Client: A tryptophan stands out in this site, on a strand near the start of the target's chain. The target is a TnsA endonuclease N-terminal domain-containing protein from Rhizobiaceae, possibly just one domain of it.

Target sequence: MDVDDKVVAWCCRPYGLDDVLLDIGWKGPPPDFLATYADGRDVYLHAVEDEGDPEVTEAAACRRIWHRFVTASDIRSGHRLQNAKDLLRYSGYRTPLGDRIRLLAALEQEGSATVAECLSVFREVNPMAGLSSLILHRFVTVDLDAELLAPHTEVRIFRK

Starting 64-residue minibinder: RRSAWRSFDAEESGLSPEEVLLRFLVYIALFLDFRAEMRENGIDLDDEEELFARFVRRVGDDYV

This is the structural model for those sequences.
């Protein structure tokens, strides 16, 4: 079921869509981003407040180029954006192997645990930094969309 | 080279896969906020190179 369609690379102000935009007489801006997905697709992105113009996406498709509009609503819906900011506070922290093994063993035994319960397992690093690093590196997972991360949020082993 | 500006690649940067994705989400949100701020302040955004240059100066290296 799970095809990994996560973004693995991205850049700003890409080249390569100019001919598509010229074909349709596009008066708006060039694409804002290019995202590369794990399956190798390169997708040009325009970021817009409300809605895009499907003609751009359709013209790109005629040239076998992937293109999408991304709206402010898409980016801000649910709790994912704030949770991303919270996790990224601990970008660059590394979870010692001992703490990782203890947490994963506890989750194997229990199936899941709350954030608060997971934090009690860490001995060698700041617990929130350790847990955040394990989430970022896909050793464990939480639902980033349904609620703001909280002490009661359920943590599970990441299953591909 | 795919871009004249900034690029992010998990293999080259040493970042975890989730970090790359979440940084992208935040960066897009910041760009949208910045563009809305410029329009609210009446700043002419017709020059896309200047718009993006201003944005990059505002955010610095925090998410790239």
């Amino acid at each position: 079921m799970d095809v990994d369609d996560k973004v693995v690379a991205w850049c700003c102000r890409p080249y390569g869509l100019d001919d598509v935009l010229l074909d349709i007489g596009w008066k708006g801006p060039p694409p804002d981003f290019l995202a590369t997905y794990a399956d190798g697709r390169d997708v040009y992105l325009h970021a817009v407040e409300d809605e895009g113009d499907p003609e751009v996406t359709e013209a790109a498709a005629c040239r076998r180029i992937w293109h999408r509009f991304v709206t402010a609503s898409d980016i801000r819906s649910g709790h994912r954006l704030q949770n991303a900011k919270d996790l990224l506070r601990y970008s660059g922290y590394r979870t010692p192997l001992g703490d990782r093994i203890r947490l994963l063993a506890a989750l194997e035994q229990e199936g899941s645990a709350t954030v608060a319960e997971c934090l009690s397992v860490f001995r060698e690093v700041n617990p929130m930094a350790g847990l955040s690093s394990l989430i970022l590196h896909r050793f464990v997972t939480v639902d980033l969309d349904a609620e703001l991360l909280a002490p009661h949020t359920e943590v599970r082993i990441f299953r591909k | 080279r795919r871009s004249a500006w900034r690029s992010f690649d998990a293999e080259e940067s040493g970042l975890s896969p989730e970090e790359v994705l979440l940084r992208f989400l935040v960066y897009i949100a910041l760009f949208l906020d910045f563009r809305a701020e410029m329009r609210e302040n009446g700043i002419d955004l017709d020059d896309e190179e200047e718009l993006f240059a201003r944005f990059v100066r505002r955010v610095g290296d925090d998410y790239v």

How do they fit together?

Consultant: That tryptophan is the target's Trp10. A short binder strand pairs with its backbone, while the binder's first helix lies across its side chain, the target's Phe33 and neighbouring helices. All the structures and binding effects we discuss are computed, not measured. Each design is compared with the reference, the best one so far.

Client: What does Pro17 to Val do?

Consultant: Early in the binder's first helix, Pro17 only grazes the target's Val7 and Arg138. Predicted binding is essentially unchanged, so the reference stays. Valine reaches the target's Lys6, apparently a peripheral contact of little value.

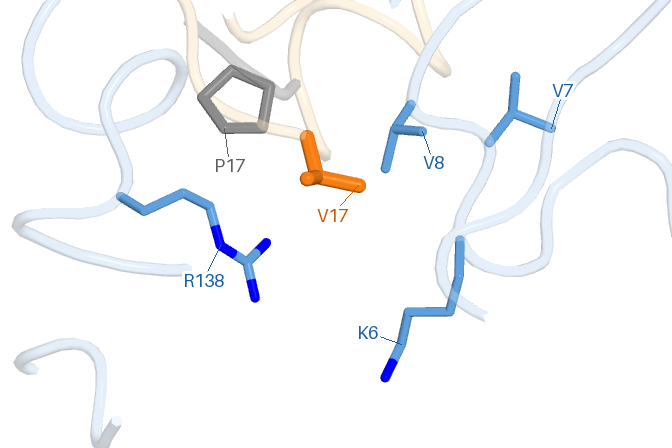
Pro17 to Val near the target's Lys6, Val7 and Arg138, with the old side chain gray, the new one orange and target residues blue. In every panel, a dashed line is a polar contact in that particular model; some don't hold up in repeat predictions, and the text doesn't count them.

Client: And Ala36 to Gly with Glu48 to Ile?

Consultant: Ala36, in the first helix, has no lasting target contact. Glu48, in the second, rests on the target's Pro29 and Pro30 and hydrogen-bonds to Arg13 through its backbone. The pair is predicted to impair binding and is dropped. Isoleucine merely brushes Arg13, and the binder's Phe52 loses its packing too. Glycine may also loosen the helix, so either mutation could be responsible.

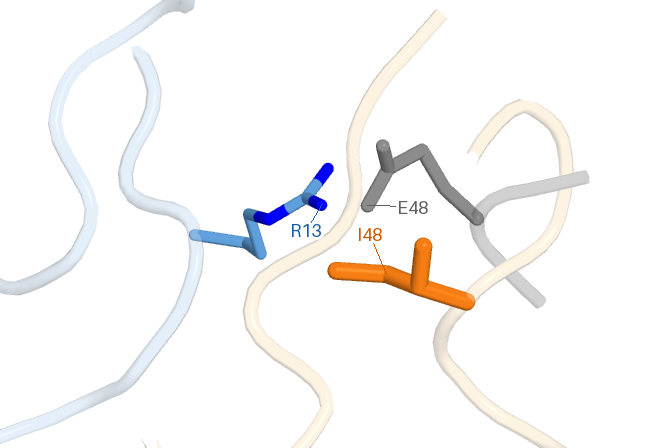
Glu48 to Ile near the target's Arg13, with the old binder laid onto the new pose.

Client: How about Phe24 to Met with Phe52 to Glu?

Consultant: From the first helix, Phe24 nestles among the target's Val7, Trp10, Phe33, Ala35 and Leu45. From the second, Phe52 lies against the target's Cys12 and Arg13. This design is predicted to impair binding, so we keep the reference. Methionine no longer reaches Phe33 or Leu45, and glutamate forms a salt bridge with Arg13 but leaves Cys12. The bridge probably cannot repay the lost aromatic packing.

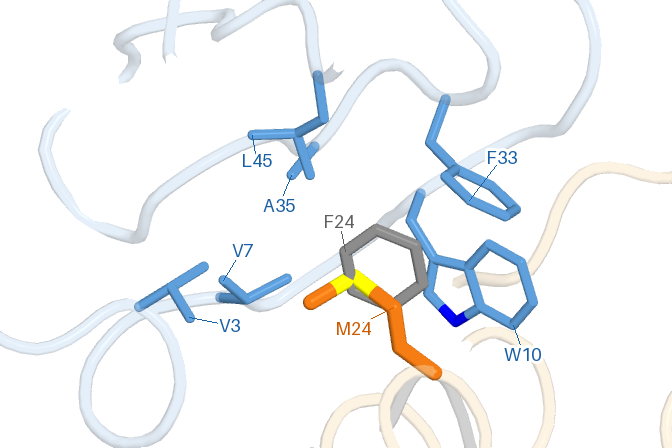
Phe24 to Met among the target's Val7, Trp10, Phe33, Ala35 and Leu45.

Client: What about Ala4 to Asp with Phe52 to Arg?

Consultant: Ala4, in the opening loop, touches the target's Tyr15, and Phe52 again starts on Cys12 and Arg13. These mutations are predicted to impair binding and are left behind. Aspartate finds no steady partner. Arginine keeps the target's Arg13, bridges to Asp32 and hydrogen-bonds to the backbone of Pro30 and Pro31, but loses Cys12. Nonpolar contact may matter more here than those bonds, though the two mutations cannot be separated.

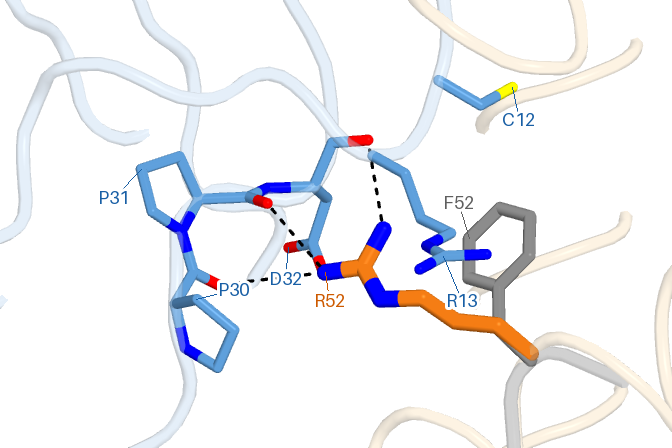
Phe52 to Arg beside the target's Cys12, Arg13, Pro30, Pro31 and Asp32.

Client: Suppose we take Tyr27 to Met and Asp33 to His?

Consultant: Both are in the first helix, Tyr27 against the target's Trp10, Cys12 and Phe33, and Asp33 in a salt bridge with its Arg76. Together they are predicted to impair binding, and neither is kept. Methionine gives up Cys12, while histidine, lacking a negative charge, hardly meets Arg76. Losing either the ring or the bridge could explain it.

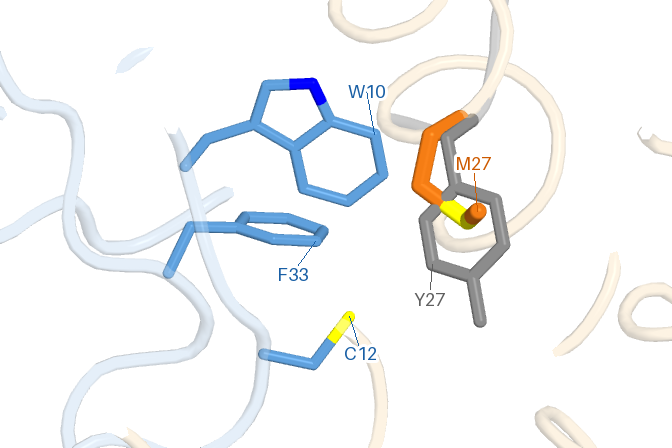
Tyr27 to Met beside the target's Trp10, Cys12 and Phe33.

Client: What happens with Phe8 to Met?

Consultant: Phe8, on the binder's strand, pairs backbone to backbone with the target's Trp10 and leans on it. The mutation is predicted to improve binding and gives a new reference. Methionine keeps both interactions, and the binder's Val26 picks up the target's Ala84. A ring seems unnecessary here, but the contacts do not clearly explain the gain.

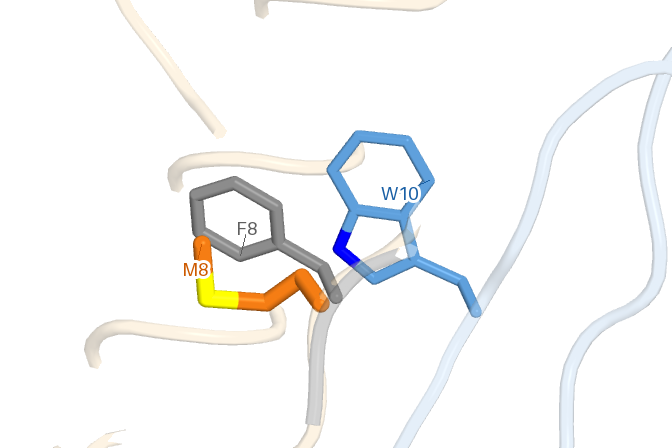
Phe8 to Met against the target's Trp10.

Client: And Glu19 to Gln?

Consultant: In the first helix, Glu19 hydrogen-bonds to the target's Ser91 and lies along Leu88 and Leu136. The amide is predicted to impair binding, so glutamate stays. Glutamine retains Leu136 and bonds to Ser91's backbone, but both it and the binder's Tyr63 lose Leu88. The carboxylate may accept a hydrogen bond that holds this region in place.

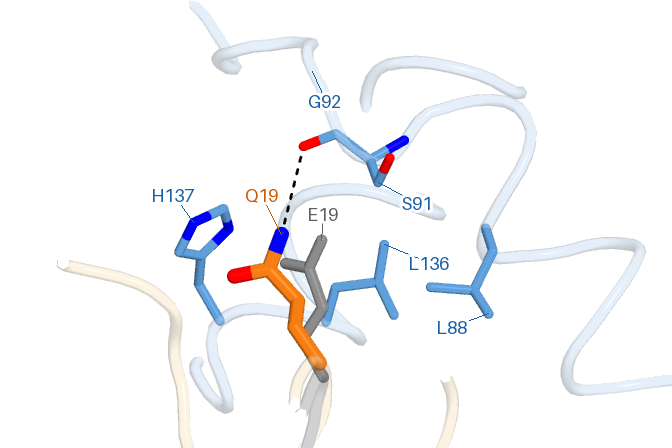
Glu19 to Gln near the target's Leu88, Ser91 and Leu136.

Client: How does Phe24 to Tyr fare?

Consultant: In the current reference, Phe24 contacts the target's Met1, Trp10, Phe33, Ala35 and Leu45. Adding the hydroxyl is predicted to impair binding, and the reference holds. Tyrosine touches the target's Val7 but loses Met1 and Leu45. This greasy pocket probably has little room or compensation for a polar group.

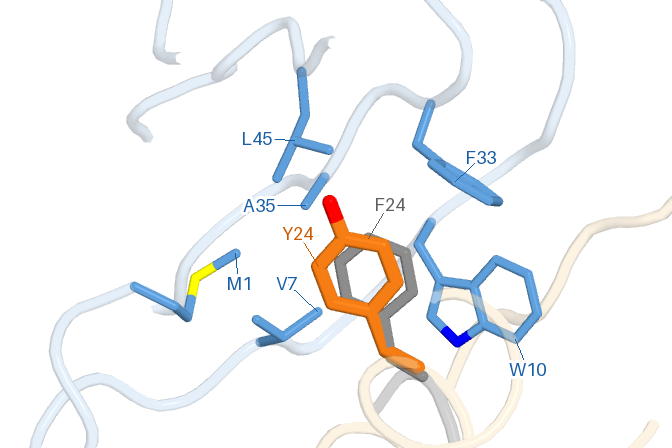
Phe24 to Tyr among the target's Met1, Val7, Trp10, Phe33, Ala35 and Leu45.

Client: What of Asp9 to Ser with Phe52 to Trp?

Consultant: Asp9, on the strand, touches the target's Ala9, while Phe52 covers Cys12 and Arg13. The combination is predicted to improve binding and becomes the reference. Serine keeps Ala9, and tryptophan holds the old contacts while extending to the target's Asp32 and Phe33. Broader aromatic cover is a plausible cause, fitting the earlier designs with charges at this position, though serine may contribute.

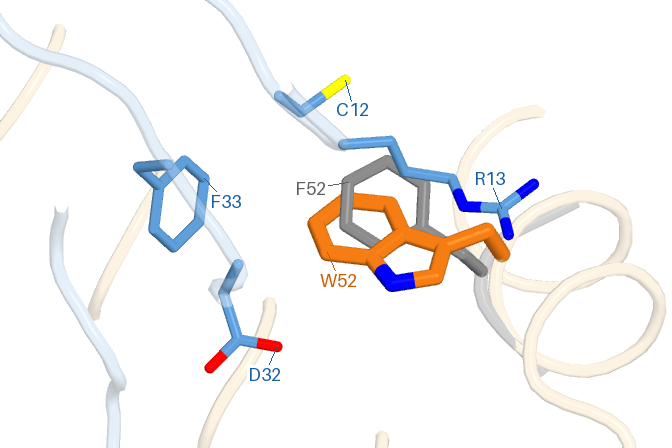
Phe52 to Trp beside the target's Cys12, Arg13, Asp32 and Phe33.

Client: And Arg57 to Glu?

Consultant: Arg57 sits in the second helix without a steady target contact. Reversing its charge has no clear effect on predicted binding and is not adopted. Glutamate finds no target partner either, which likely explains the indifference.

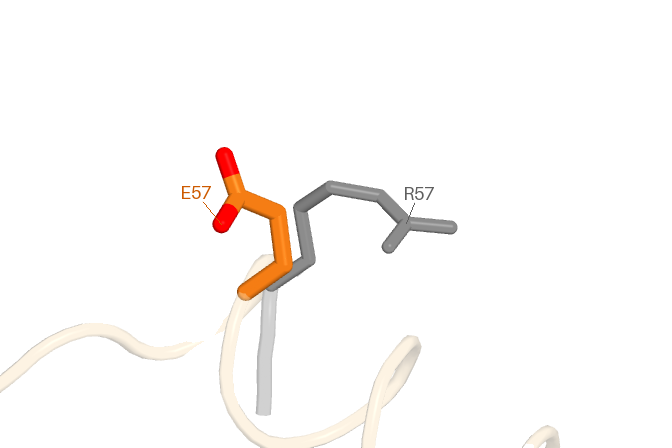
Arg57 to Glu, with no target residue close enough to be drawn.

Client: What about Tyr27 to Arg with Phe31 to Ala?

Consultant: A helical turn apart, Tyr27 now touches the target's Trp10 and Phe33, and Phe31 its Asp32 and Phe33. This design is predicted to impair binding severely and is discarded. Arginine retains tyrosine's partners, but alanine scarcely reaches Phe33. Removing both rings probably uncovers a nonpolar patch while putting a charge against it; their separate costs are unknown.

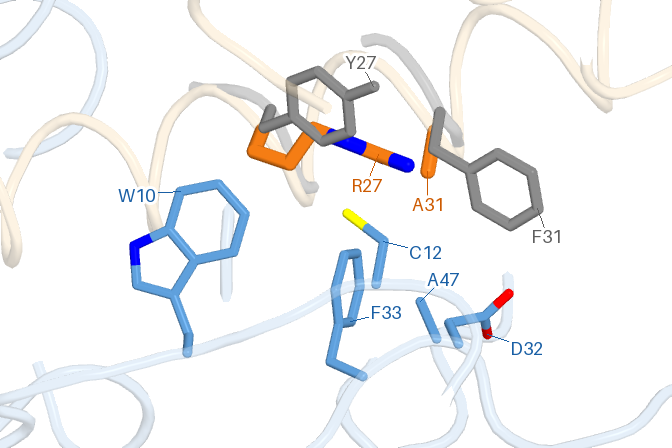
Tyr27 to Arg and Phe31 to Ala near the target's Trp10, Asp32 and Phe33.

Client: What comes of Ala29 to Glu?

Consultant: Ala29, in the first helix, rests on the target's Leu81. Predicted binding stays about level, and alanine remains. Glutamate keeps Leu81, reaches the target's Ile75 and forms salt bridges with Arg76 and Lys85. The cost of taking these charges out of water may cancel their attraction.

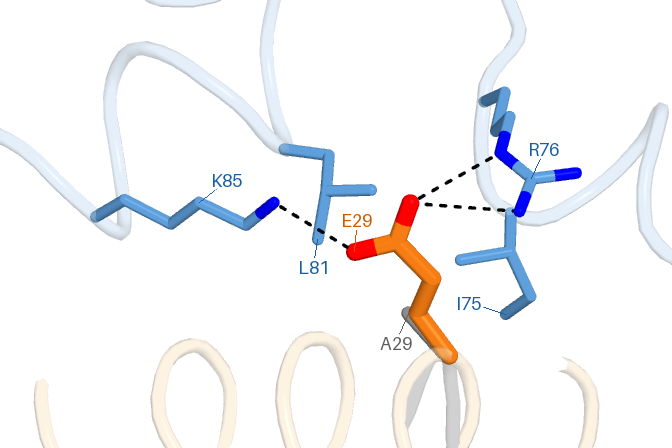
Ala29 to Glu among the target's Ile75, Arg76, Leu81 and Lys85.

Client: And Phe24 to Pro with Asp33 to Ile?

Consultant: Phe24 fills the pocket lined by the target's Trp10, Phe33, Ala35 and Leu45, and Asp33 pairs with its Arg76. The mutations are predicted to impair binding greatly and are not retained. The complex has no reliable modelled arrangement, so new contacts cannot be read. Proline could disrupt the helix and vacate the pocket, and isoleucine cannot form a salt bridge.

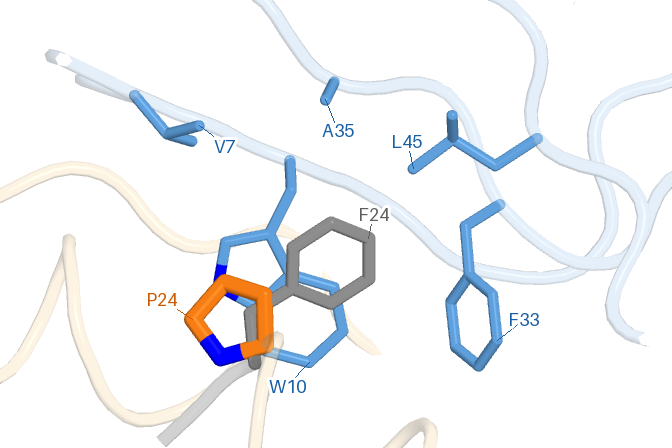
Phe24 to Pro with the target's Val7, Trp10, Phe33, Ala35 and Leu45.

Client: How about Leu32 to Ala?

Consultant: Late in the first helix, Leu32 tucks against the target's Ala47, Val48 and Ala72. This mutation alone is predicted to impair binding sharply, so leucine stays. Alanine loses Val48 and only skims the other two, probably leaving a hydrophobic hollow unfilled.

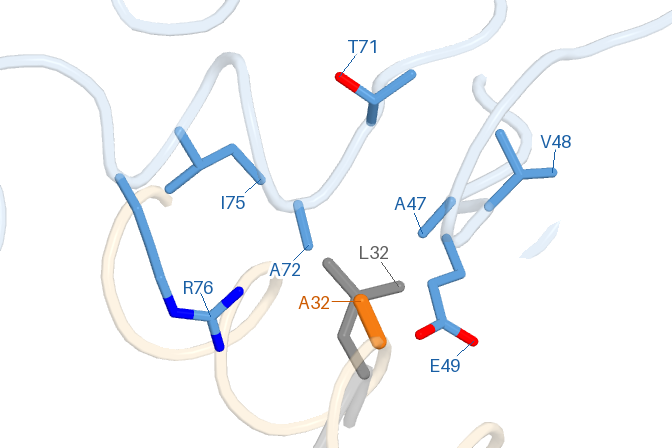
Leu32 to Ala near the target's Ala47, Val48 and Ala72.

Client: And Leu32 to Val with Glu49 to Asp?

Consultant: Leu32 starts in that same hollow, while the binder's Glu49, in the second helix, just brushes the target's Arg13. The prediction is for little change in binding, and the reference stands. Valine packs against the target's Ala47 and Ala72 but misses Val48, and aspartate bridges to Arg13. Valine may supply enough bulk where alanine does not, although the bridge could mask a loss.

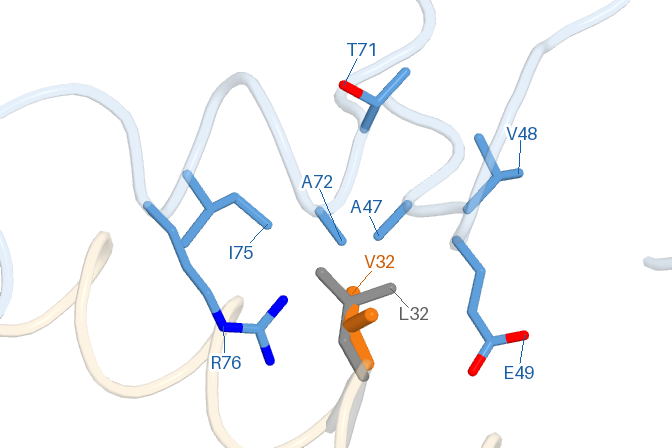
Leu32 to Val near the target's Ala47, Val48 and Ala72.

Client: What about Arg6 to Gly, Met8 to Val and Glu18 to Thr together?

Consultant: Arg6, in the opening loop, touches the target's Cys12 and pairs with its backbone; Met8 does likewise with Trp10. Glu18, in the first helix, forms a salt bridge with the target's Arg138. The trio is predicted to improve binding and is carried forward. The backbone bonds survive, valine still packs against Trp10, and threonine touches Arg138 without the bridge. The binder's Val26 and Tyr27 regain the target's Ala84 and Cys12, respectively. Valine's preference for strands may help, but no one mutation can be credited.

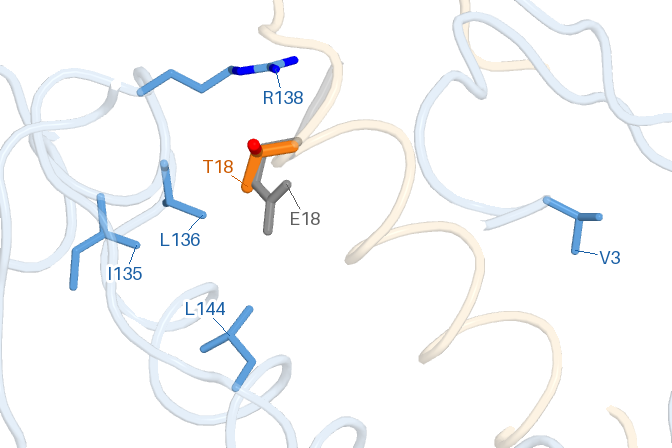
Glu18 to Thr near the target's Leu136, Arg138 and Leu144.

Client: Which design is best overall?

Consultant: That last one, which has a confidently modelled interface and is predicted to improve binding greatly over the start. It carries Arg6 to Gly, Phe8 to Val, Asp9 to Ser, Glu18 to Thr and Phe52 to Trp.

Final sequence: RRSAWGSVSAEESGLSPTEVLLRFLVYIALFLDFRAEMRENGIDLDDEEELWARFVRRVGDDYV

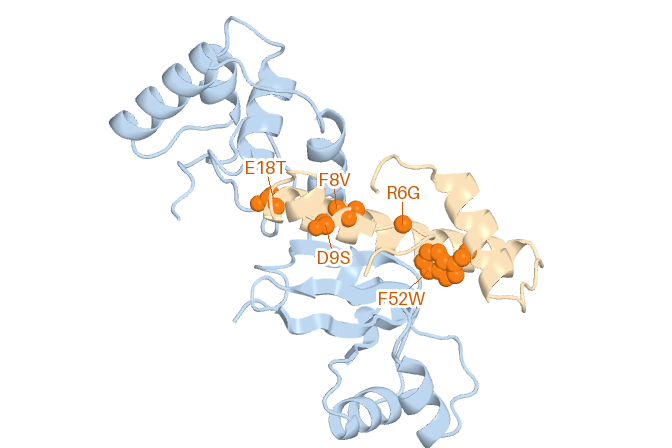
The final complex, with the target pale blue, the binder pale orange and side chains that differ from the start as orange spheres.

Client: So what does this target want from a binder?

Consultant: The predictions favor a nonpolar helix face: phenylalanine at binder position 24 between the target's Trp10 and Phe33, and leucine, or perhaps valine, at 32 against its Ala47 and Ala72. Designs with several mutations also point to rings at binder positions 27 and 31, and tryptophan at 52 over the target's Cys12 and Arg13.

Alongside that, they favor backbone pairing with the target's Val8, Trp10 and Cys12, with methionine or valine at binder position 8. Glutamate suits 19, facing the target's Ser91, and aspartate probably suits 33, facing its Arg76.

They argue against a hydroxyl or proline at 24, alanine at 32, and trading the interface rings for charges. Added salt bridges bring no clear predicted gain in these designs, so preserve the packing first.